User: The target is the acyl carrier protein from Naegleria.

Target sequence: MLNRLARASRGIHHQISTPLIINQTRFYSNSPSYPKNVIEQKVIEILTKHDNIKTTPTGTSHLVKDLGLDSLDSAEIIHEVENEFVLEINDDVAFQLQSVPQIVEFVYKETHHH

Starting binder: QNEEEEILRRLRRIFREFLRIRERIRKASDEEEDEDEEEIFRLIEKAFFSFILQVLRELKKKRKRQQ

Here is the predicted structure of the unmutated complex.
């Protein structure tokens, strides 16, 4: 009985640590595979269109420190990144993506598996 | 749908009230650091982040069904 509960917990971890079924579907059919410079351009465009931007975003901008965004702005930015690149980003990871380079690297890694 | 947009508007208003309360609490602490208060504020901020993100995802799902 305890072994079955541990297996269910490990099964959850295996499904999380092996999102290959979900990621493979996204990578093969739904997720575009842009080079980093295109990803960066799209992220900068998303940021530039955001209403609460205080300064012009660049390829090195930090969302809070450089652009003056708060947590609500960050959630909206991440959602637009999810839409643009056809991704679903884990909330804990999404909360940690606080700069253009971090977003670009994450999206590149998720869409290229090299 | 206007209902989900109203939810977002209310969440933004509540978040602005949280920011005002946070500043008043920081002022009452004489702006000396209080790491426990700052951790609580960060947890609340993360909760708002997660709620907003989830509402936006649900709006996308409803729009796709209505098309």
């Amino acid at each position: 009985m305890l072994n079955r509960l541990a297996r269910a917990s490990r099964g959850i971890h295996h499904q999380i640590s092996t999102p290959l079924i979900i990621n493979q579907t996204r990578f093969y059919s739904n997720s575009p595979s842009y080079p980093k410079n295109v990803i960066e351009q799209k992220v900068i465009e998303i940021l530039t269109k955001h209403d609460n931007i205080k300064t012009t975003p660049t390829g090195t901008s930090h969302l809070v420190k450089d652009l003056g965004l708060d947590s609500l702005d960050s959630a909206e930015i991440i959602h637009e990144v999810e839409n643009e690149f056809v991704l679903e980003i884990n909330d804990d990871v999404a909360f940690q993506l606080q700069s253009v380079p971090q977003i670009v690297e994450f999206v590149y890694k998720e869409t290229h598996h090299h | 749908q206007n209902e989900e947009e109203e939810i977002l508007r209310r969440l933004r208003r509540i978040f602005r009230e949280f920011l005002r309360i946070r500043e008043r609490i920081r002022k009452a602490s004489d702006e000396e650091e209080d790491e426990d208060e700052e951790e609580i504020f960060r947890l609340i901020e993360k909760a708002f982040f997660s709620f907003i993100l989830q509402v936006l995802r649900e709006l996308k799902k409803k729009r796709k069904r209505q098309q």

All structures and binding outcomes here are computed, not measured.

The first step is L56M, in the binder's second helix, where Leu56 packs against the target's Glu76 and His79. Tell me whether it affects binding.

Reply: It seems to: predicted binding improves. Met56 keeps those neighbors and also reaches the target's Ala75, perhaps because a longer, unbranched side chain fits the surface better. Elsewhere, the binder's Arg16 now packs on the target's Leu72 and forms a salt bridge with Asp73. L56M is carried forward.

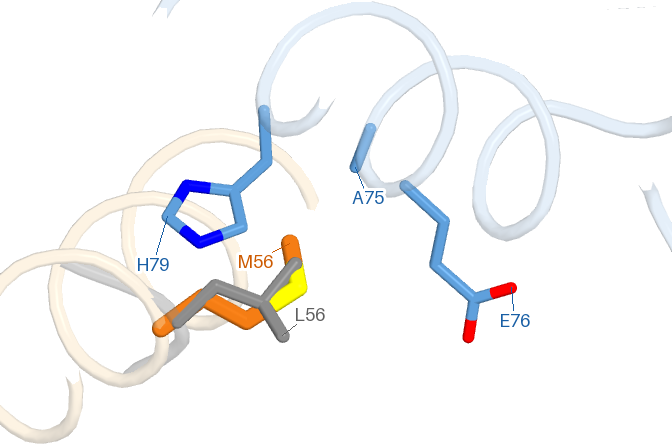
L56M beside the target's Ala75, Glu76 and His79, with the old side chain gray, the new one orange and target residues blue. Each close-up shows one of several predicted models, with close polar atoms joined by dashes; only those that persist from model to model count as bonds in the text.

User: Val55, next door, has no steady contact with the target. Suppose V55T were present. Would the binder be poorer?

Reply: No, it is predicted to be about as good as the best design so far. Threonine is similar in shape and also stays clear of the target, so its hydroxyl probably matters little. Val55 stays.

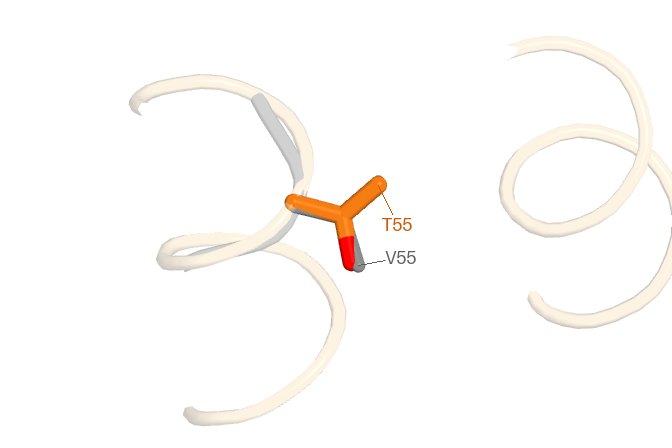
V55T, with the old binder laid onto the new pose and no target residue close enough to draw.

User: Next come R16Q, R42Y and R57W together. In the first helix, Arg16 pairs with the target's Asp70 and Asp73 and touches Leu72. In the second, Arg42 rests on the target's Phe95, while Arg57 pairs with Glu82 and Asp91, touches Glu88 and hydrogen-bonds to the Ile89 backbone. True or false: this variant no longer binds as well as the best design so far.

Reply: True, it is predicted to bind far less well. Gln16 only grazes the target's Asp70, Tyr42 still rests on Phe95, and Trp57 lies against His79 and Glu82. Losing salt bridges to an acidic surface is a likely cause, though no single replacement can be blamed. None is kept.

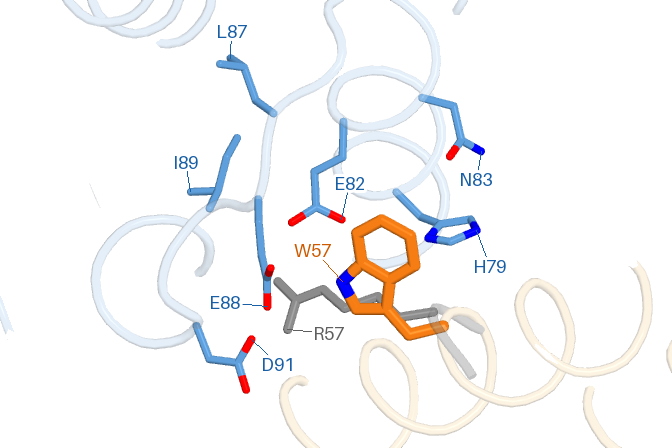
R57W among target residues including His79, Glu82, Glu88, Ile89 and Asp91.

User: Ile7, in the binder's first helix, makes no lasting target contact. Tell me plainly whether I7R helps or harms.

Reply: It helps, according to the prediction. Arg7 makes no lasting contact either, so the interface doesn't explain the gain. Arginine may suit the helix surface better, or favor an acidic partner from a distance. I7R joins the best design so far.

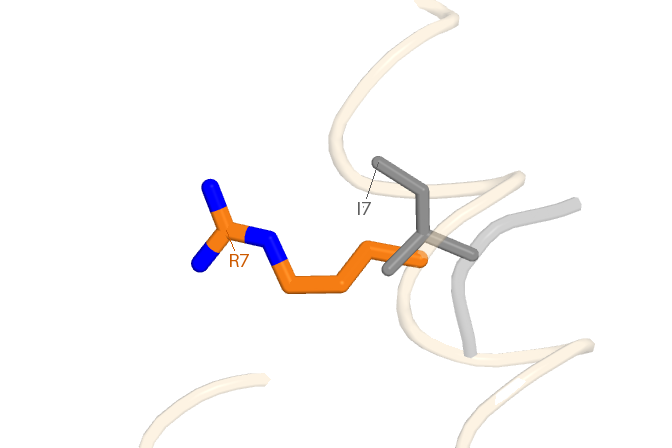
I7R, with no target residue near enough to be shown.

User: Phe15, also in the first helix, packs against the target's Ser71 and Leu72. Is the F15E variant better, worse or the same?

Reply: Far worse in predicted binding. Glu15 hydrogen-bonds to the target's Ser71 and to the backbone there and at Leu72, but it puts a negative charge beside Asp70. Repulsion and the loss of the ring's packing probably outweigh the new bonds. Phe15 stays.

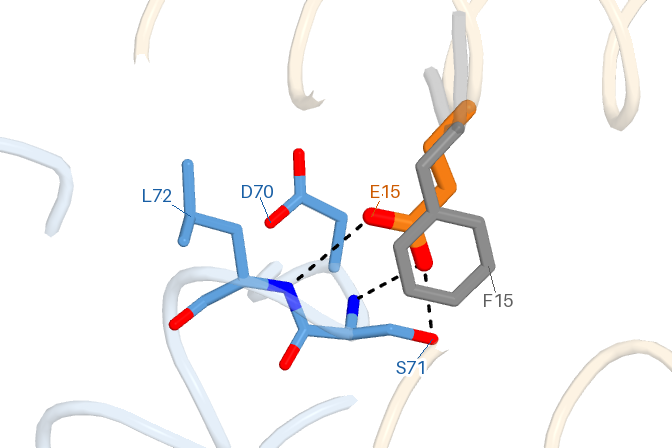
F15E by the target's Asp70, Ser71 and Leu72, with the old binder superimposed on the new pose.

User: Now R16V alone, replacing the arginine that bridges the target's Asp70 and Asp73 and leans on Leu72. Tell me whether that affects binding.

Reply: It seems to: predicted binding weakens sharply. Val16 just brushes the target's Leu72 and cannot pair with the aspartates. With nothing else replaced, this suggests that the position needs arginine's reach and positive charge. Arg16 is retained.

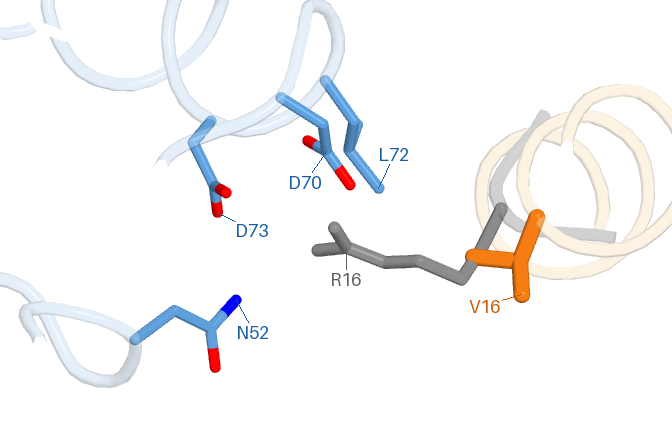
R16V with the target's Asn52, Asp70, Leu72 and Asp73.

User: In the second helix, Arg42 touches the target's Phe95, Ile52 touches Leu72, and Leu53 lies against Ile78 and His79. Suppose R42Q, I52A and L53F were all present. Would the binder be poorer?

Reply: Yes, a much poorer one is predicted. Gln42 loses steady contact, and Ala52 hardly reaches the target's Leu72 and Ala75. Phe53 keeps the old neighbors and spreads to the target's Glu82, Asp91 and Ala94. Packing lost at one spot and bulk added beside acidic residues could both hurt, but their effects can't be separated. All are dropped.

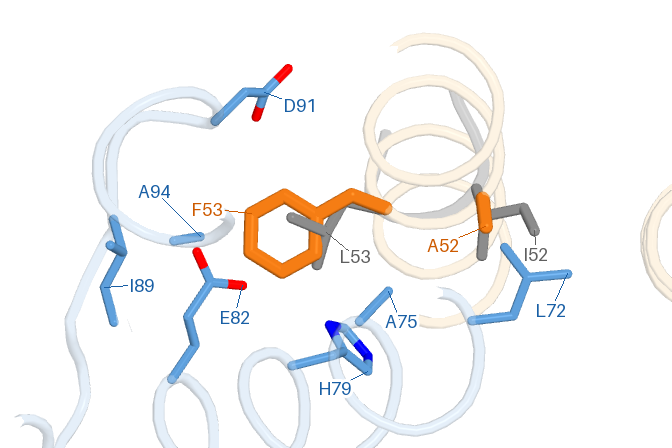
L53F and I52A near target residues including Leu72, Ala75, His79, Glu82 and Asp91.

User: The binder's Lys46, in the same helix, packs on the target's Asp92 and Phe95 and forms a salt bridge with Asp92. True or false: with K46Y, it no longer binds as well.

Reply: False; it is expected to bind about as well. Tyr46 keeps the packing, adds the target's Asp91 and hydrogen-bonds to Asp92, which may make up for the salt bridge. With no clear gain, Lys46 stays.

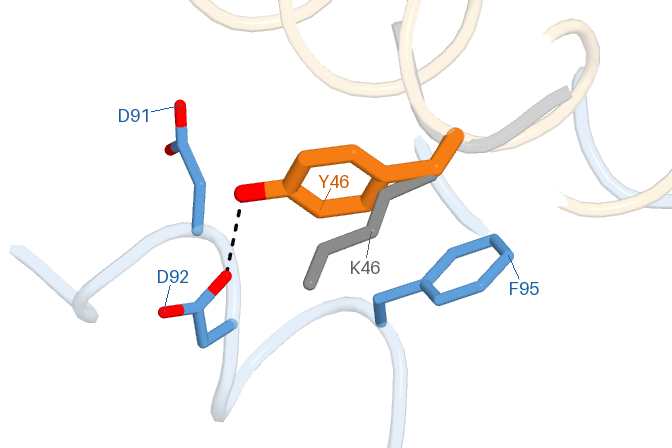
K46Y next to the target's Asp91, Asp92 and Phe95.

User: F15Y adds a hydroxyl to the ring that sits on the target's Ser71 and Leu72. Tell me plainly whether it helps or harms.

Reply: It harms predicted binding greatly. Tyr15 keeps that packing, touches the target's Asp70 and hydrogen-bonds to the Ser71 backbone. However, the binder's Arg16 comes off the target's Leu72, and its Arg42 and Glu45 come off Phe95. Accommodating the hydroxyl may shift the binder, so the replacement is not kept.

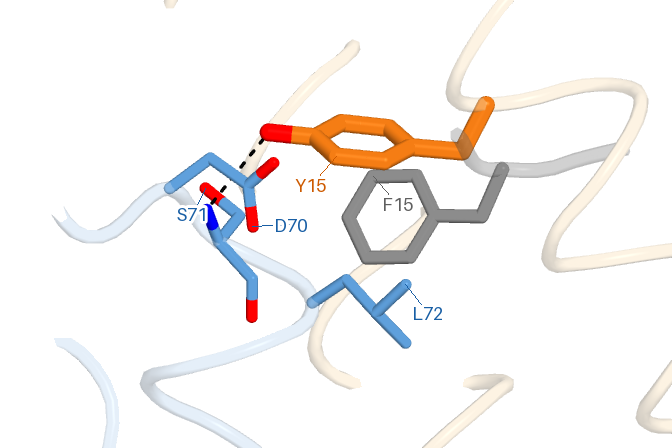
F15Y against the target's Asp70, Ser71 and Leu72.

User: F15M, R16L and R24A all fall in the first helix. Phe15 covers the target's Ser71 and Leu72, Arg16 meets Asp70, Leu72 and Asp73, and Arg24 has no regular contact. Is this variant better, worse or the same?

Reply: Much worse, by prediction. Met15 and Leu16 touch only the target's Leu72, and Ala24 stays out of contact. Hydrophobic packing apparently can't stand in for the ring and the salt bridges, though each replacement's share is unknown. The best design so far is unchanged.

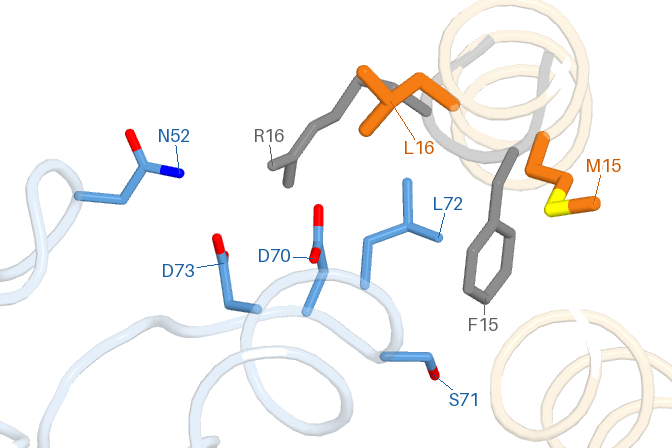
R16L and F15M with the target's Asn52, Asp70, Ser71, Leu72 and Asp73.

User: A47S, F51Q and K61R replace second-helix residues that have no steady target contact. Tell me whether they affect binding.

Reply: They seem to: computed binding improves. The new residues also stay off the target, although the binder's Ile52 regains a contact with the target's Ala75. The contacts offer little explanation, and no one replacement can take the credit. All three are carried forward.

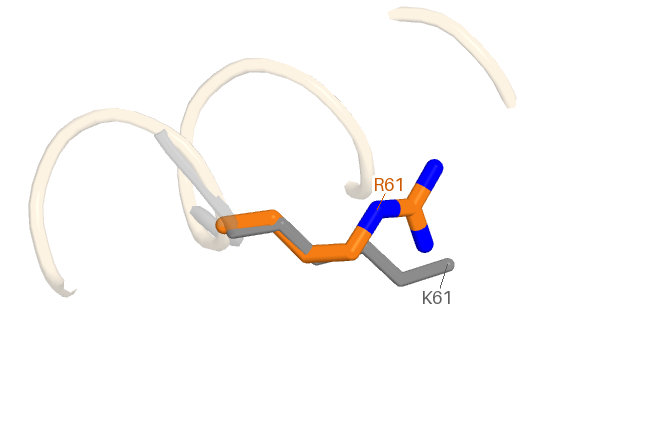
K61R, with no target residue within drawing range.

User: Suppose F15K, R16W and M56F were present. Phe15 and Arg16 currently cover the target from Asp70 to Asp73, and Met56 lies on Ala75, Glu76 and His79. Would the binder be poorer?

Reply: Yes, far poorer in the prediction. Lys15 only skims the target's Asp70 and Leu72, Trp16 has no steady contact, and Phe56 keeps Glu76 and His79 but loses Ala75. The binder's Arg12 also lets go of the target's Leu72 and Glu76. The first helix seems to lose its grip, so M56F itself can't be judged. None is adopted.

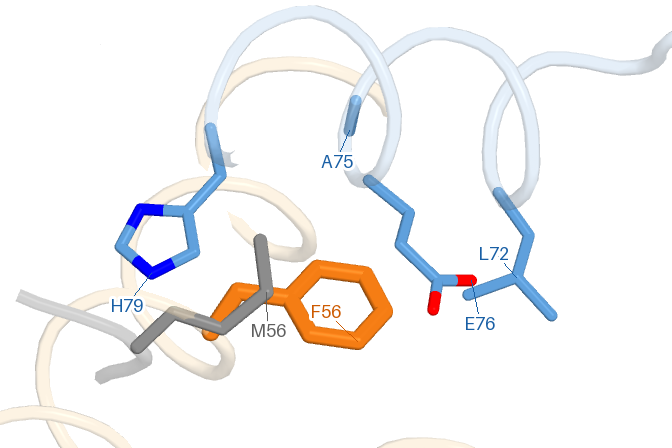
M56F beside the target's Leu72, Ala75, Glu76 and His79.

User: Next are R16M, L53A and M56I. Arg16 pairs with the target's Asp70 and Asp73, while Leu53 and Met56 share its Ala75 and His79 and reach Ile78 and Glu76, respectively. True or false: this variant no longer binds as well.

Reply: True, predicted binding is far weaker. No reliable pose emerges, so new contacts can't be described. Removing a charged anchor while trimming the central packing plausibly costs too much. The variant is set aside.

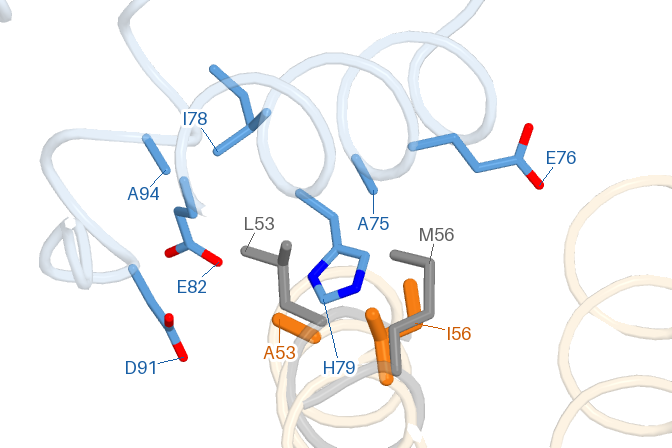
M56I and L53A, overlaid on the earlier design's pose, near target residues including Ala75, Glu76, Ile78 and His79.

User: F15W enlarges the ring that packs on the target's Ser71 and Leu72. Tell me plainly whether it helps or harms.

Reply: It harms, and the predicted loss is large. Trp15 touches the same residues, while farther off the binder's Ser50 loses a hydrogen bond to the target's Asp91 and its Arg57 stops packing on Glu88. The local contacts don't explain the drop, but together with the tyrosine result it suggests a site closely fitted to phenylalanine. Phe15 remains.

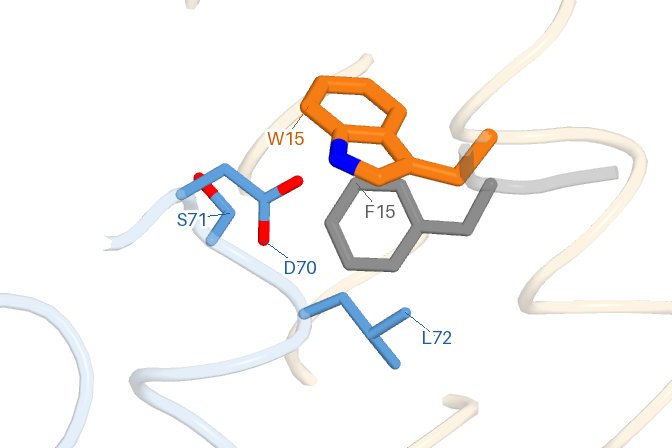
F15W by the target's Asp70, Ser71 and Leu72.

User: Consider R16K, I52E and R57E. Arg16 pairs with the target's Asp70 and Asp73, Ile52 packs on Leu72 and Ala75, and Arg57 pairs with Glu82 and Asp91. Is the variant better, worse or the same?

Reply: Far worse by prediction, and the model can't place the binder with confidence. Glu52 would bring charge to a hydrophobic patch, and Glu57 would face acidic residues. Either could explain it, so whether lysine can serve at position 16 remains open. None is kept.

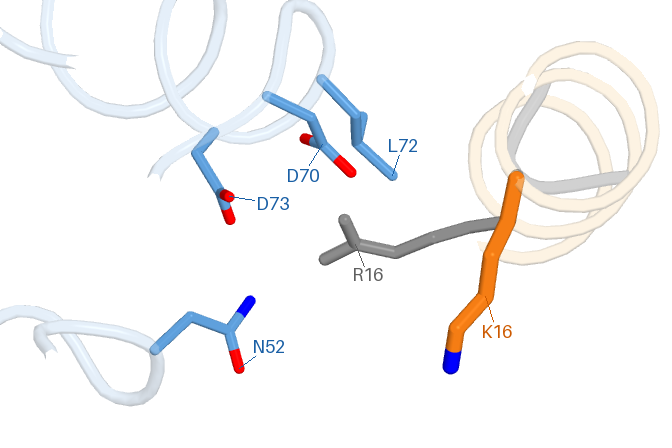
R16K, laid onto the earlier design's pose, with the target's Asn52, Asp70, Leu72 and Asp73.

User: R57H replaces only the arginine that pairs with the target's Glu82 and Asp91, touches Glu88 and bonds to the Ile89 backbone. Tell me whether it affects binding.

Reply: It seems to: predicted binding weakens. His57 hydrogen-bonds to the target's Glu82 and still touches Glu88, but the salt bridges and backbone bond are gone. Histidine is shorter and mostly uncharged, so it probably can't span this acidic cluster. Arg57 stays.

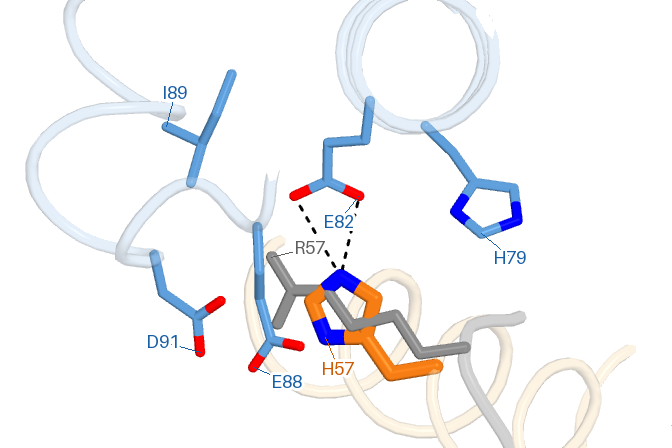
R57H among the target's His79, Glu82, Glu88, Ile89 and Asp91.

User: Which design is best overall, and what does this target want?

Reply: The best carries I7R, A47S, F51Q, L56M and K61R. It is predicted to bind far better than the start, with a confidently modelled interface.

Final binder: QNEEEERLRRLRRIFREFLRIRERIRKASDEEEDEDEEEIFRLIEKSFFSQILQVMRELKRKRKRQQ

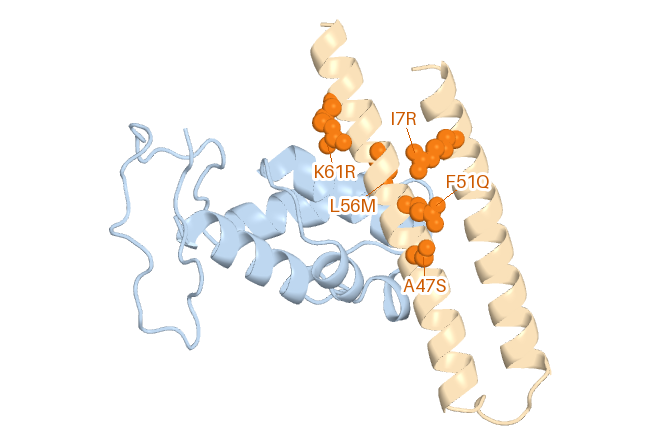
The whole final complex, with the target pale blue, the binder pale orange and side chains that differ from the start as orange spheres.

The predictions favor a hydrophobic center flanked by positive charge. The binder's Phe15 covers the target's Ser71 and Leu72, while its Phe49, Ile52, Leu53 and Met56 pack along Leu72 to His79, with Phe49 also reaching Ala94 and Phe95. Methionine is preferred to leucine at 56. Around this center, the binder's Arg16 pairs with the target's Asp70 and Asp73, Arg57 with Glu82 and Asp91, and Arg12 with Glu76. Binder position 46 accepts lysine or tyrosine, and polar replacements away from the interface can help for unclear reasons.

The predictions disfavor glutamate or a larger ring at binder position 15, and shorter, uncharged side chains at 16 or 57. Shrinking or charging the hydrophobic residues at 52 and 53 also looks risky, though that evidence comes only from combined replacements.